# Mutating a minibinder against an Anaerolineae response regulator

The target is a response regulator transcription factor from an Anaerolineae bacterium, possibly a single domain of it.

Target sequence: MSKVRVILADNESQVRQALHILLDHEMNMLVVGEASDAESLVEQTQISLPDLVLLDWELPGLSPTDPLSTLRSTCPNLQVIALSDWPGGQRQAIKAGANAFVSKVDSPERLLNALHAMDTKIKNS

Starting binder sequence: MSEFAKVEKIEREGDKVVVYARRDGKLIRLEAPLETEAAKKFADEIVKNQKDKEYSAYKKGDYYYLEQEGVKNKWLRQAMYEAFKLKAQ

Predicted starting complex, target first:
């Protein structure tokens, strides 16, 4: 089974590098691209054809009403973990089509647990 | 006996990050290897932006760990712990 291919999408470079470090140390996943806004995320998705995006739900330029449709026109099976500081964001993110939600202010274990579940899901599909 | 050292400067030296910190008035030099491109980029971002930030080095066991003041994102804090296990020289 090949490694899950991941794009990191957050407007802050330090957050993207932190996620990269955590993935390198704790997961068997491959970072294949980075994006700082919705436009670059669409471009990176087209270039790398990822399995998974770690997506800041407040990413600049993300559509407030239909944030994932353009990405999934290119990658119909794309898995999305929504990341947010906003405490009420889980229900809205899942309703908008995210496959999981993780709060940025929770422990790193919550993120790692979601990543492990996603790794299993993708490899079993 | 303080478990924290106040960071005065962070530098990149080849494949190492170097931290100069003051603990109880005494300057100490701490360093960690940078073994991945992600760690190198992370260190370079910290070095580039350090003038706008406050850092401490917290001693735990045989290592010091770099902490940025005011950071609420626990992933950033954990990534600093994973990437920068600093040893005194």
């Amino acid at each position: 089974m090949s490694k899950v291919r991941v794009i990191l999408a957050d407007n802050e470079s330090q957050v993207r590098q932190a996620l990269h470090i955590l993935l390198d140390h704790e997961m068997n996943m491959l970072v294949v691209g980075e994006a700082s806004d919705a436009e670059s995320l669409v471009e990176q998705t087209q270039i790398s054809l990822p399995d998974l995006v770690l997506l800041d739900w407040e990413l600049p330029g993300l559509s407030p009403t239909d944030p994932l449709s353009t990405l999934r026109s290119t990658c119909p099976n794309l898995q999305v973990i929504a990341l947010s500081d906003w405490p009420g964001g889980q229900r809205q993110a899942i309703k908008a089509g995210a496959n999981a939600f993780v709060s940025k202010v929770d422990s790193p274990e919550r993120l790692l647990n979601a990543l492990h579940a996603m790794d299993t899901k993708i490899k079993n599909s | 006996m303080s478990e924290f050292a106040k960071v005065e400067k962070i530098e990149r030296e080849g494949d190492k990050v170097v931290v100069y910190a003051r603990r109880d008035g005494k300057l100490i030099r701490l360093e960690a290897p940078l073994e991945t491109e992600a760690a190198k980029k992370f260190a370079d971002e910290i070095v580039k932006n350090q003038k706008d930030k406050e850092y401490s080095a917290y001693k735990k066991g045989d290592y010091y760990y770099l902490e940025q003041e005011g950071v609420k994102n626990k992933w950033l804090r954990q990534a600093m712990y994973e990437a920068f296990k600093l040893k005194a020289q």

All structures and outcomes here are computational predictions, untested by experiment.

## Binder helix 1 at target Gln17 and Ile21

The first mutant, F42Q, replaces a binder phenylalanine that rests against target Gln17 and Ile21. Predicted affinity falls sharply, and the starting design remains the template. The binder can no longer be placed reliably, which suggests that a polar amide cannot replace the ring's nonpolar cover over Ile21.

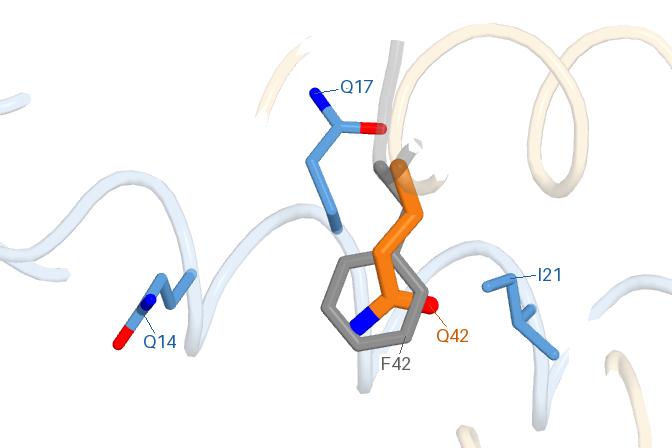
F42Q near target Gln14, Gln17 and Ile21, with the old side chain gray, the new one orange and target residues blue. Here and below, any dashes link polar atoms that lie close in one sampled model; the description keeps to bonds found in a majority of the models.

## The edge around target Glu26 and Glu109

A39K and Q78R come together. Binder Ala39 only grazes target Ile21, while Gln78 touches target Leu22 and Pro108. Computed binding goes up, and this mutant becomes the template. Lys39 reaches target His25; Arg78 keeps the glutamine's contacts and adds salt bridges to target Glu26 and Glu109. Charge pairing is a plausible cause, though this mutant alone cannot apportion the credit.

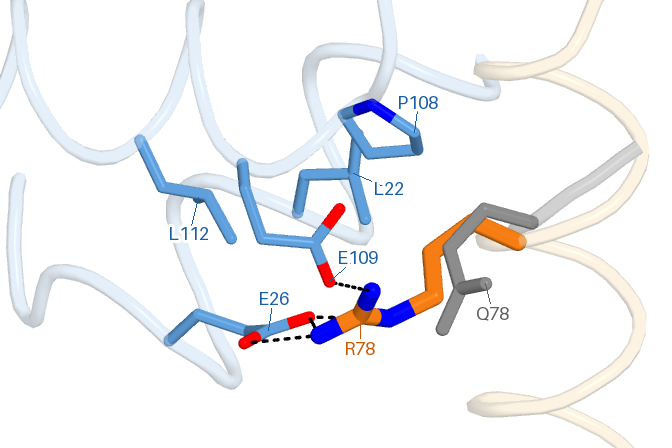
Q78R with target Leu22, Glu26, Pro108, Glu109 and Leu112.

R78Q reverts the doubly salt-bridged arginine while retaining Lys39. Predicted affinity falls, so Arg78 stays. Glutamine still meets target Leu22 and Pro108, but both bridges vanish, supporting a contribution from the arginine itself.

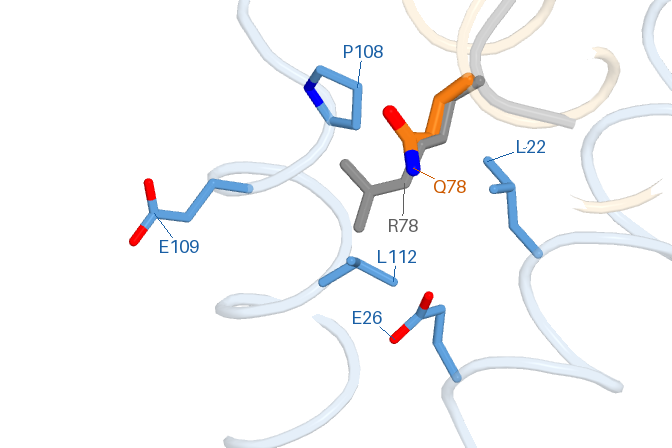
R78Q beside target Leu22, Glu26, Pro108, Glu109 and Leu112.

R78M swaps the same arginine for a long, uncharged side chain. Computed binding goes down, and the template is kept. Methionine also touches target Leu22 and Pro108, so nonpolar contact apparently cannot substitute for positive charge beside the two glutamates.

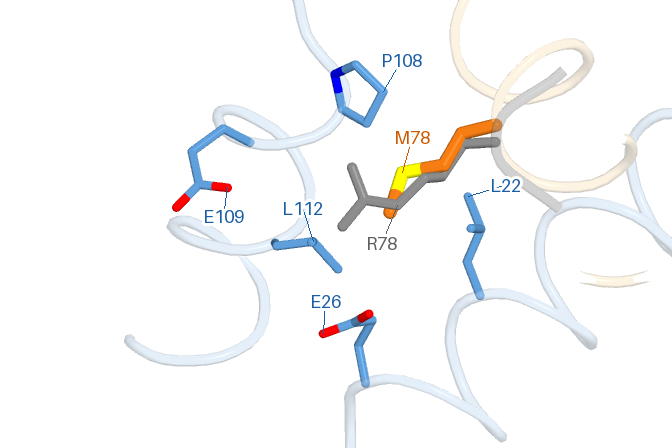
R78M among target Leu22, Glu26, Pro108, Glu109 and Leu112.

## The nonpolar face of the target

The next mutant combines W75Q and A79F. Binder Trp75 sits among target Val15, Leu19, Leu83, Lys104, Pro108 and Leu111, and Ala79 lies against target Ala18 and Ile21. Predicted affinity falls steeply, and neither mutation is retained. No dependable binding arrangement emerges. Glutamine may be too polar for the pocket, phenylalanine too bulky for the alanine's space, or both.

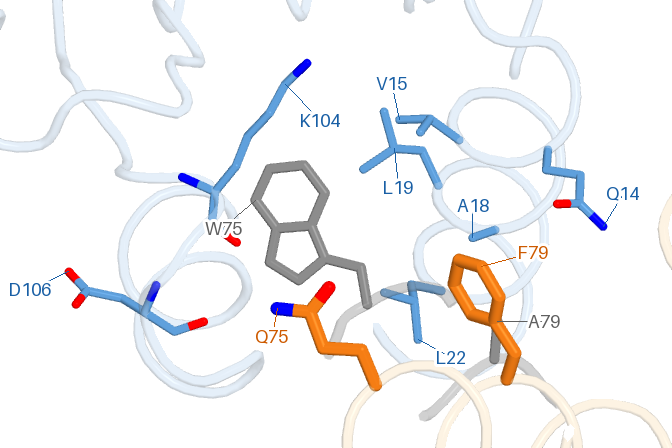
W75Q and A79F laid onto the template's pose, with target Val15, Ala18, Leu19, Leu22 and Lys104.

A38I and F42L alter binder Ala38, which touches target His20, and Phe42, which covers target Gln17 and Ile21. Computed binding goes down, leaving the template as it is. Ile38 spreads across Gln17, His20 and Ile21, while Leu42 keeps only Ile21. The larger residue at 38 may fit poorly or fail to compensate for the missing ring; the pair does not distinguish these.

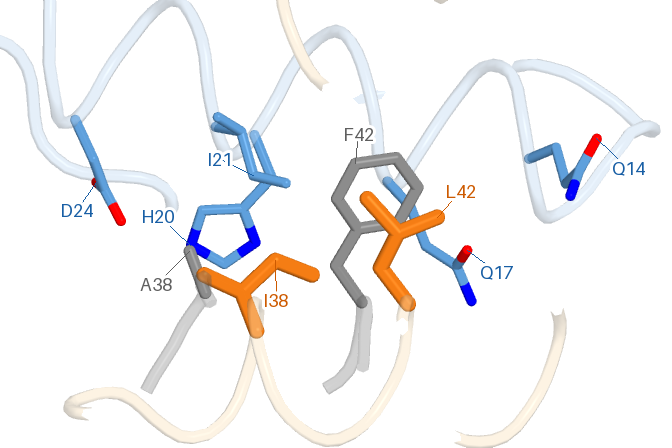
A38I and F42L facing target Gln14, Gln17, His20, Ile21 and Asp24.

E82I removes a binder glutamate that sits close to the like charge of target Glu26. Predicted affinity rises, and Ile82 joins the template. It leans on target Ile21 and His25, although Lys39 loses its own His25 contact. The gain probably combines relief of repulsion with new nonpolar contact.

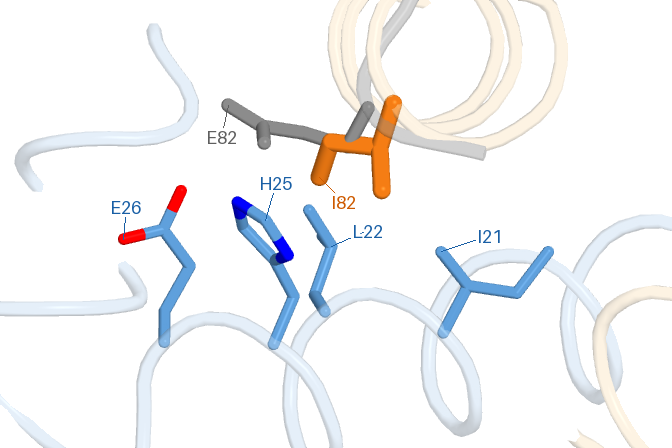
E82I next to target Ile21, Leu22, His25 and Glu26.

W75I shrinks the binder tryptophan, which now touches target Val15, Leu19, Leu22, Leu83, Lys104, Pro108 and Leu111. Computed binding goes up, and the mutation is carried forward. Ile75 contacts target Ala18, Leu19, Lys104 and Leu111. On helix 1, Lys39 gains target Ile21, Lys41 gains Gln17 and Phe42 gains Gln14. A smaller hydrophobic side chain may let the whole binder settle more snugly, even while touching less itself.

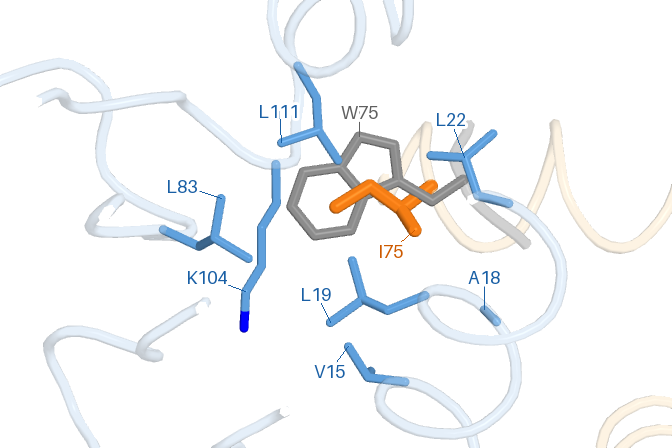
W75I surrounded by target Val15, Ala18, Leu19, Leu22, Leu83, Lys104 and Leu111.

## Charged residues around the rim

R78K replaces the arginine that bridges target Glu26 and Glu109 and touches Pro108. Predicted affinity is about level, and the template keeps arginine. Lys78 contacts target Leu22 and Pro108 without either salt bridge. Since neutral glutamine and methionine lose ground on an earlier template, positive charge near the glutamates may matter more than exact pairing.

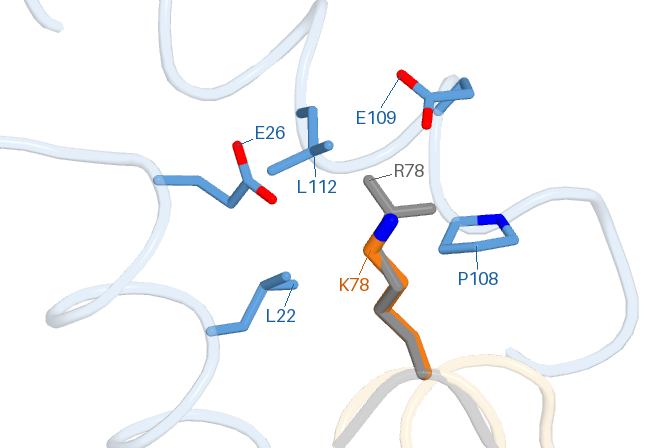
R78K with target Leu22, Glu26, Pro108, Glu109 and Leu112.

A38K lengthens the binder alanine lying against target His20. Down goes computed binding, so Ala38 stays. The lysine forms a salt bridge with target Asp24, but Lys39 loses target Ile21, Phe42 loses Gln14 and Ile75 loses Ala18. An exposed ion pair probably cannot repay that looser fit.

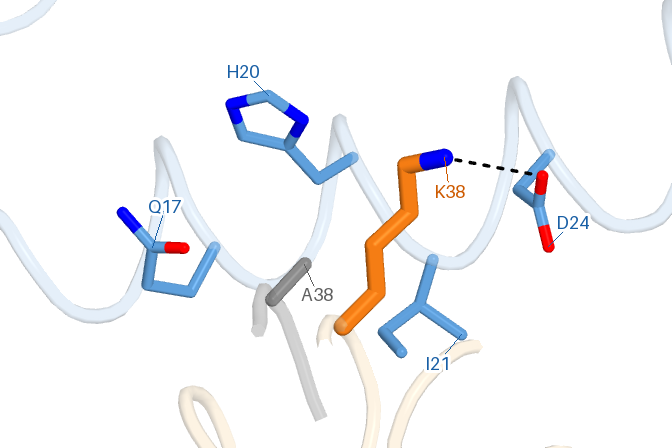
A38K near target Gln17, His20, Ile21 and Asp24.

## Around target Gln14 and Ile21

L76A trims a binder leucine that contacts target Gln14 and Val15. Predicted affinity falls, and the leucine is retained. Alanine merely brushes target Ala18, apparently too short to cover the patch that leucine reaches.

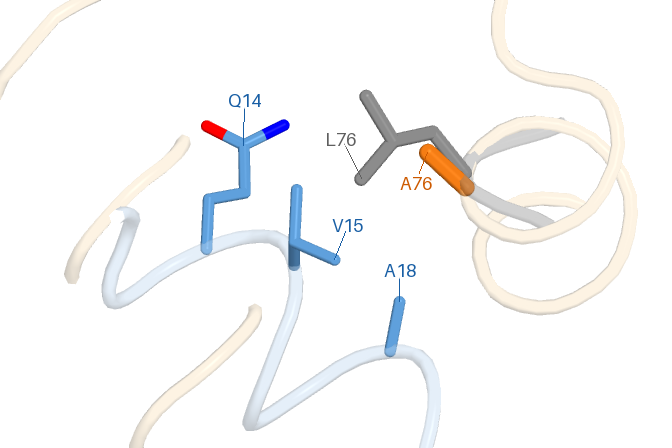
L76A opposite target Gln14, Val15 and Ala18.

A38S is paired with F42Q. In the template, Ala38 touches target His20, and Phe42 spans target Gln14, Gln17, Ala18 and Ile21. Computed binding goes down a long way, and both are discarded. Ser38 preserves the His20 contact, but Gln42 meets only Ile21. Losing the ring is the likelier cause, given what F42Q alone does to the starting design.

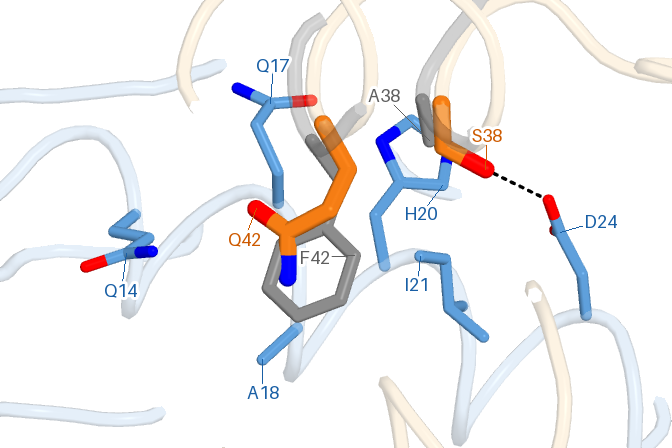
F42Q and A38S with target Gln14, Gln17, Ala18, His20, Ile21 and Asp24.

E45S and L76I change binder Glu45, now only skimming target Ser13 and Gln14, and Leu76, which rests on Gln14 and Val15. The fall in predicted affinity is large, and the template stands. The binder shifts position, leaving Ser45 marginally in touch with Gln14 and Gln17, and Ile76 with Gln14 and Val15. Isoleucine branches nearer the backbone and may lack leucine's reach, but E45S could also contribute.

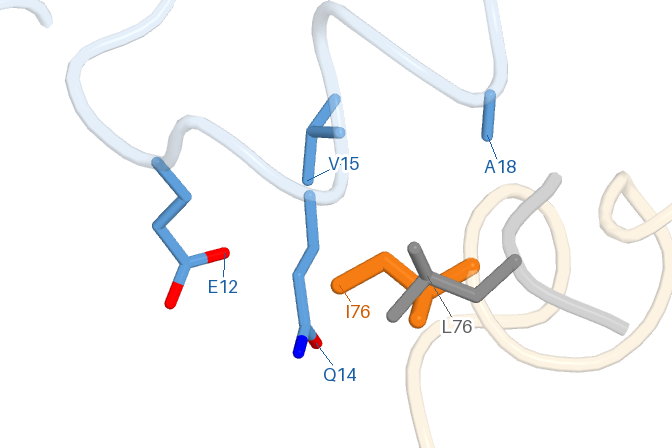
L76I beside target Glu12, Gln14, Val15 and Ala18.

I82D exchanges the binder isoleucine, in contact with target Ile21, Leu22 and His25, for an acid. Computed binding goes down sharply, so Ile82 remains. Aspartate keeps only His25 and sits near target Glu26. As with the original glutamate, charge repulsion and poor nonpolar coverage are the likely costs.

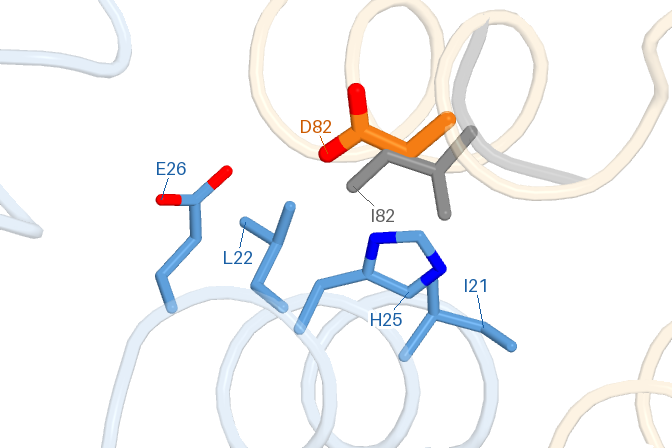
I82D facing target Ile21, Leu22, His25 and Glu26.

## Binder helix 2 along target Lys104 and Ala18

K74Y replaces a binder lysine that touches target Val105 and Asp106 and makes a backbone-to-backbone hydrogen bond with target Lys104. Predicted affinity hardly moves, and Lys74 is kept. Tyrosine preserves that bond and contacts target Pro108, while Arg78 loses Pro108 and its Glu109 bridge. The bond needs no particular side chain, which may explain the tolerance.

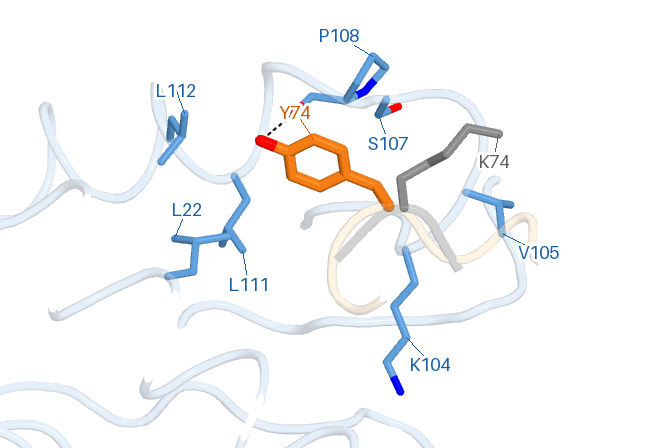
K74Y near target Leu22, Lys104, Val105, Pro108 and Leu111.

K39R and A79S alter binder Lys39, on target Ile21, and Ala79, on target Ala18 and Ile21. Computed binding is essentially unchanged, and the template is retained. Both new residues keep those contacts, and Ser79 adds a hydrogen bond to the backbone of Ala18. Both swaps look conservative, though opposing effects could cancel.

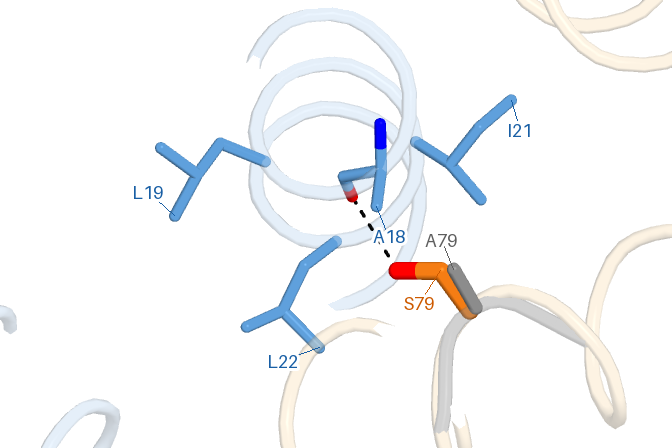
A79S against target Ala18, Leu19, Ile21 and Leu22.

## What the target favors

The best design carries A39K, W75I, Q78R and E82I. Its predicted affinity is far above that of the start, and its interface is modelled with confidence.

Final binder sequence: MSEFAKVEKIEREGDKVVVYARRDGKLIRLEAPLETEAKKKFADEIVKNQKDKEYSAYKKGDYYYLEQEGVKNKILRRAMYIAFKLKAQ

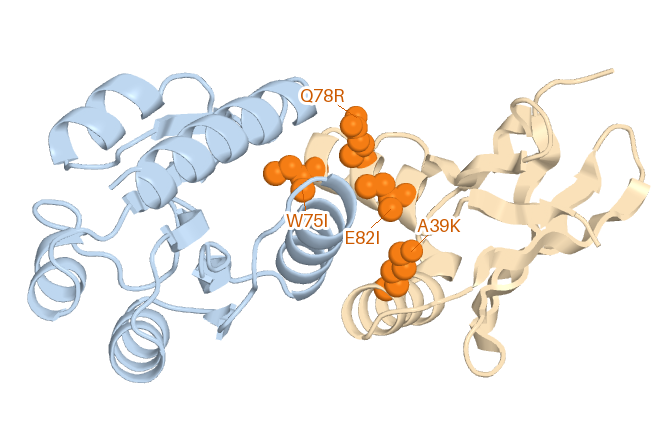
The whole final complex, with the target pale blue, the binder pale orange and side chains that differ from the start as orange spheres.

The predictions favor a close-fitting nonpolar core across two binder helices. Phe42 supplies an aromatic ring over target Gln14, Gln17, Ala18 and Ile21. Isoleucine is preferred to tryptophan at binder position 75, against target Leu19 and Leu111. Leu76 covers target Gln14 and Val15, and Ile82 covers target Ile21, Leu22 and His25.

At the rim, binder position 78 does best with arginine or lysine near target Glu26 and Glu109. Small residues appear to suit binder positions 38 and 79, although the evidence at 79 comes only from paired mutations. Positions 39 and 74 seem more permissive, with the backbone of 74 bonding to target Lys104.

The predictions argue against an acid at binder position 82, glutamine at 42, alanine at 76 and a neutral residue at 78. They also discourage reaching for target Asp24 with lysine at 38, where the added salt bridge comes with lost contacts in the core.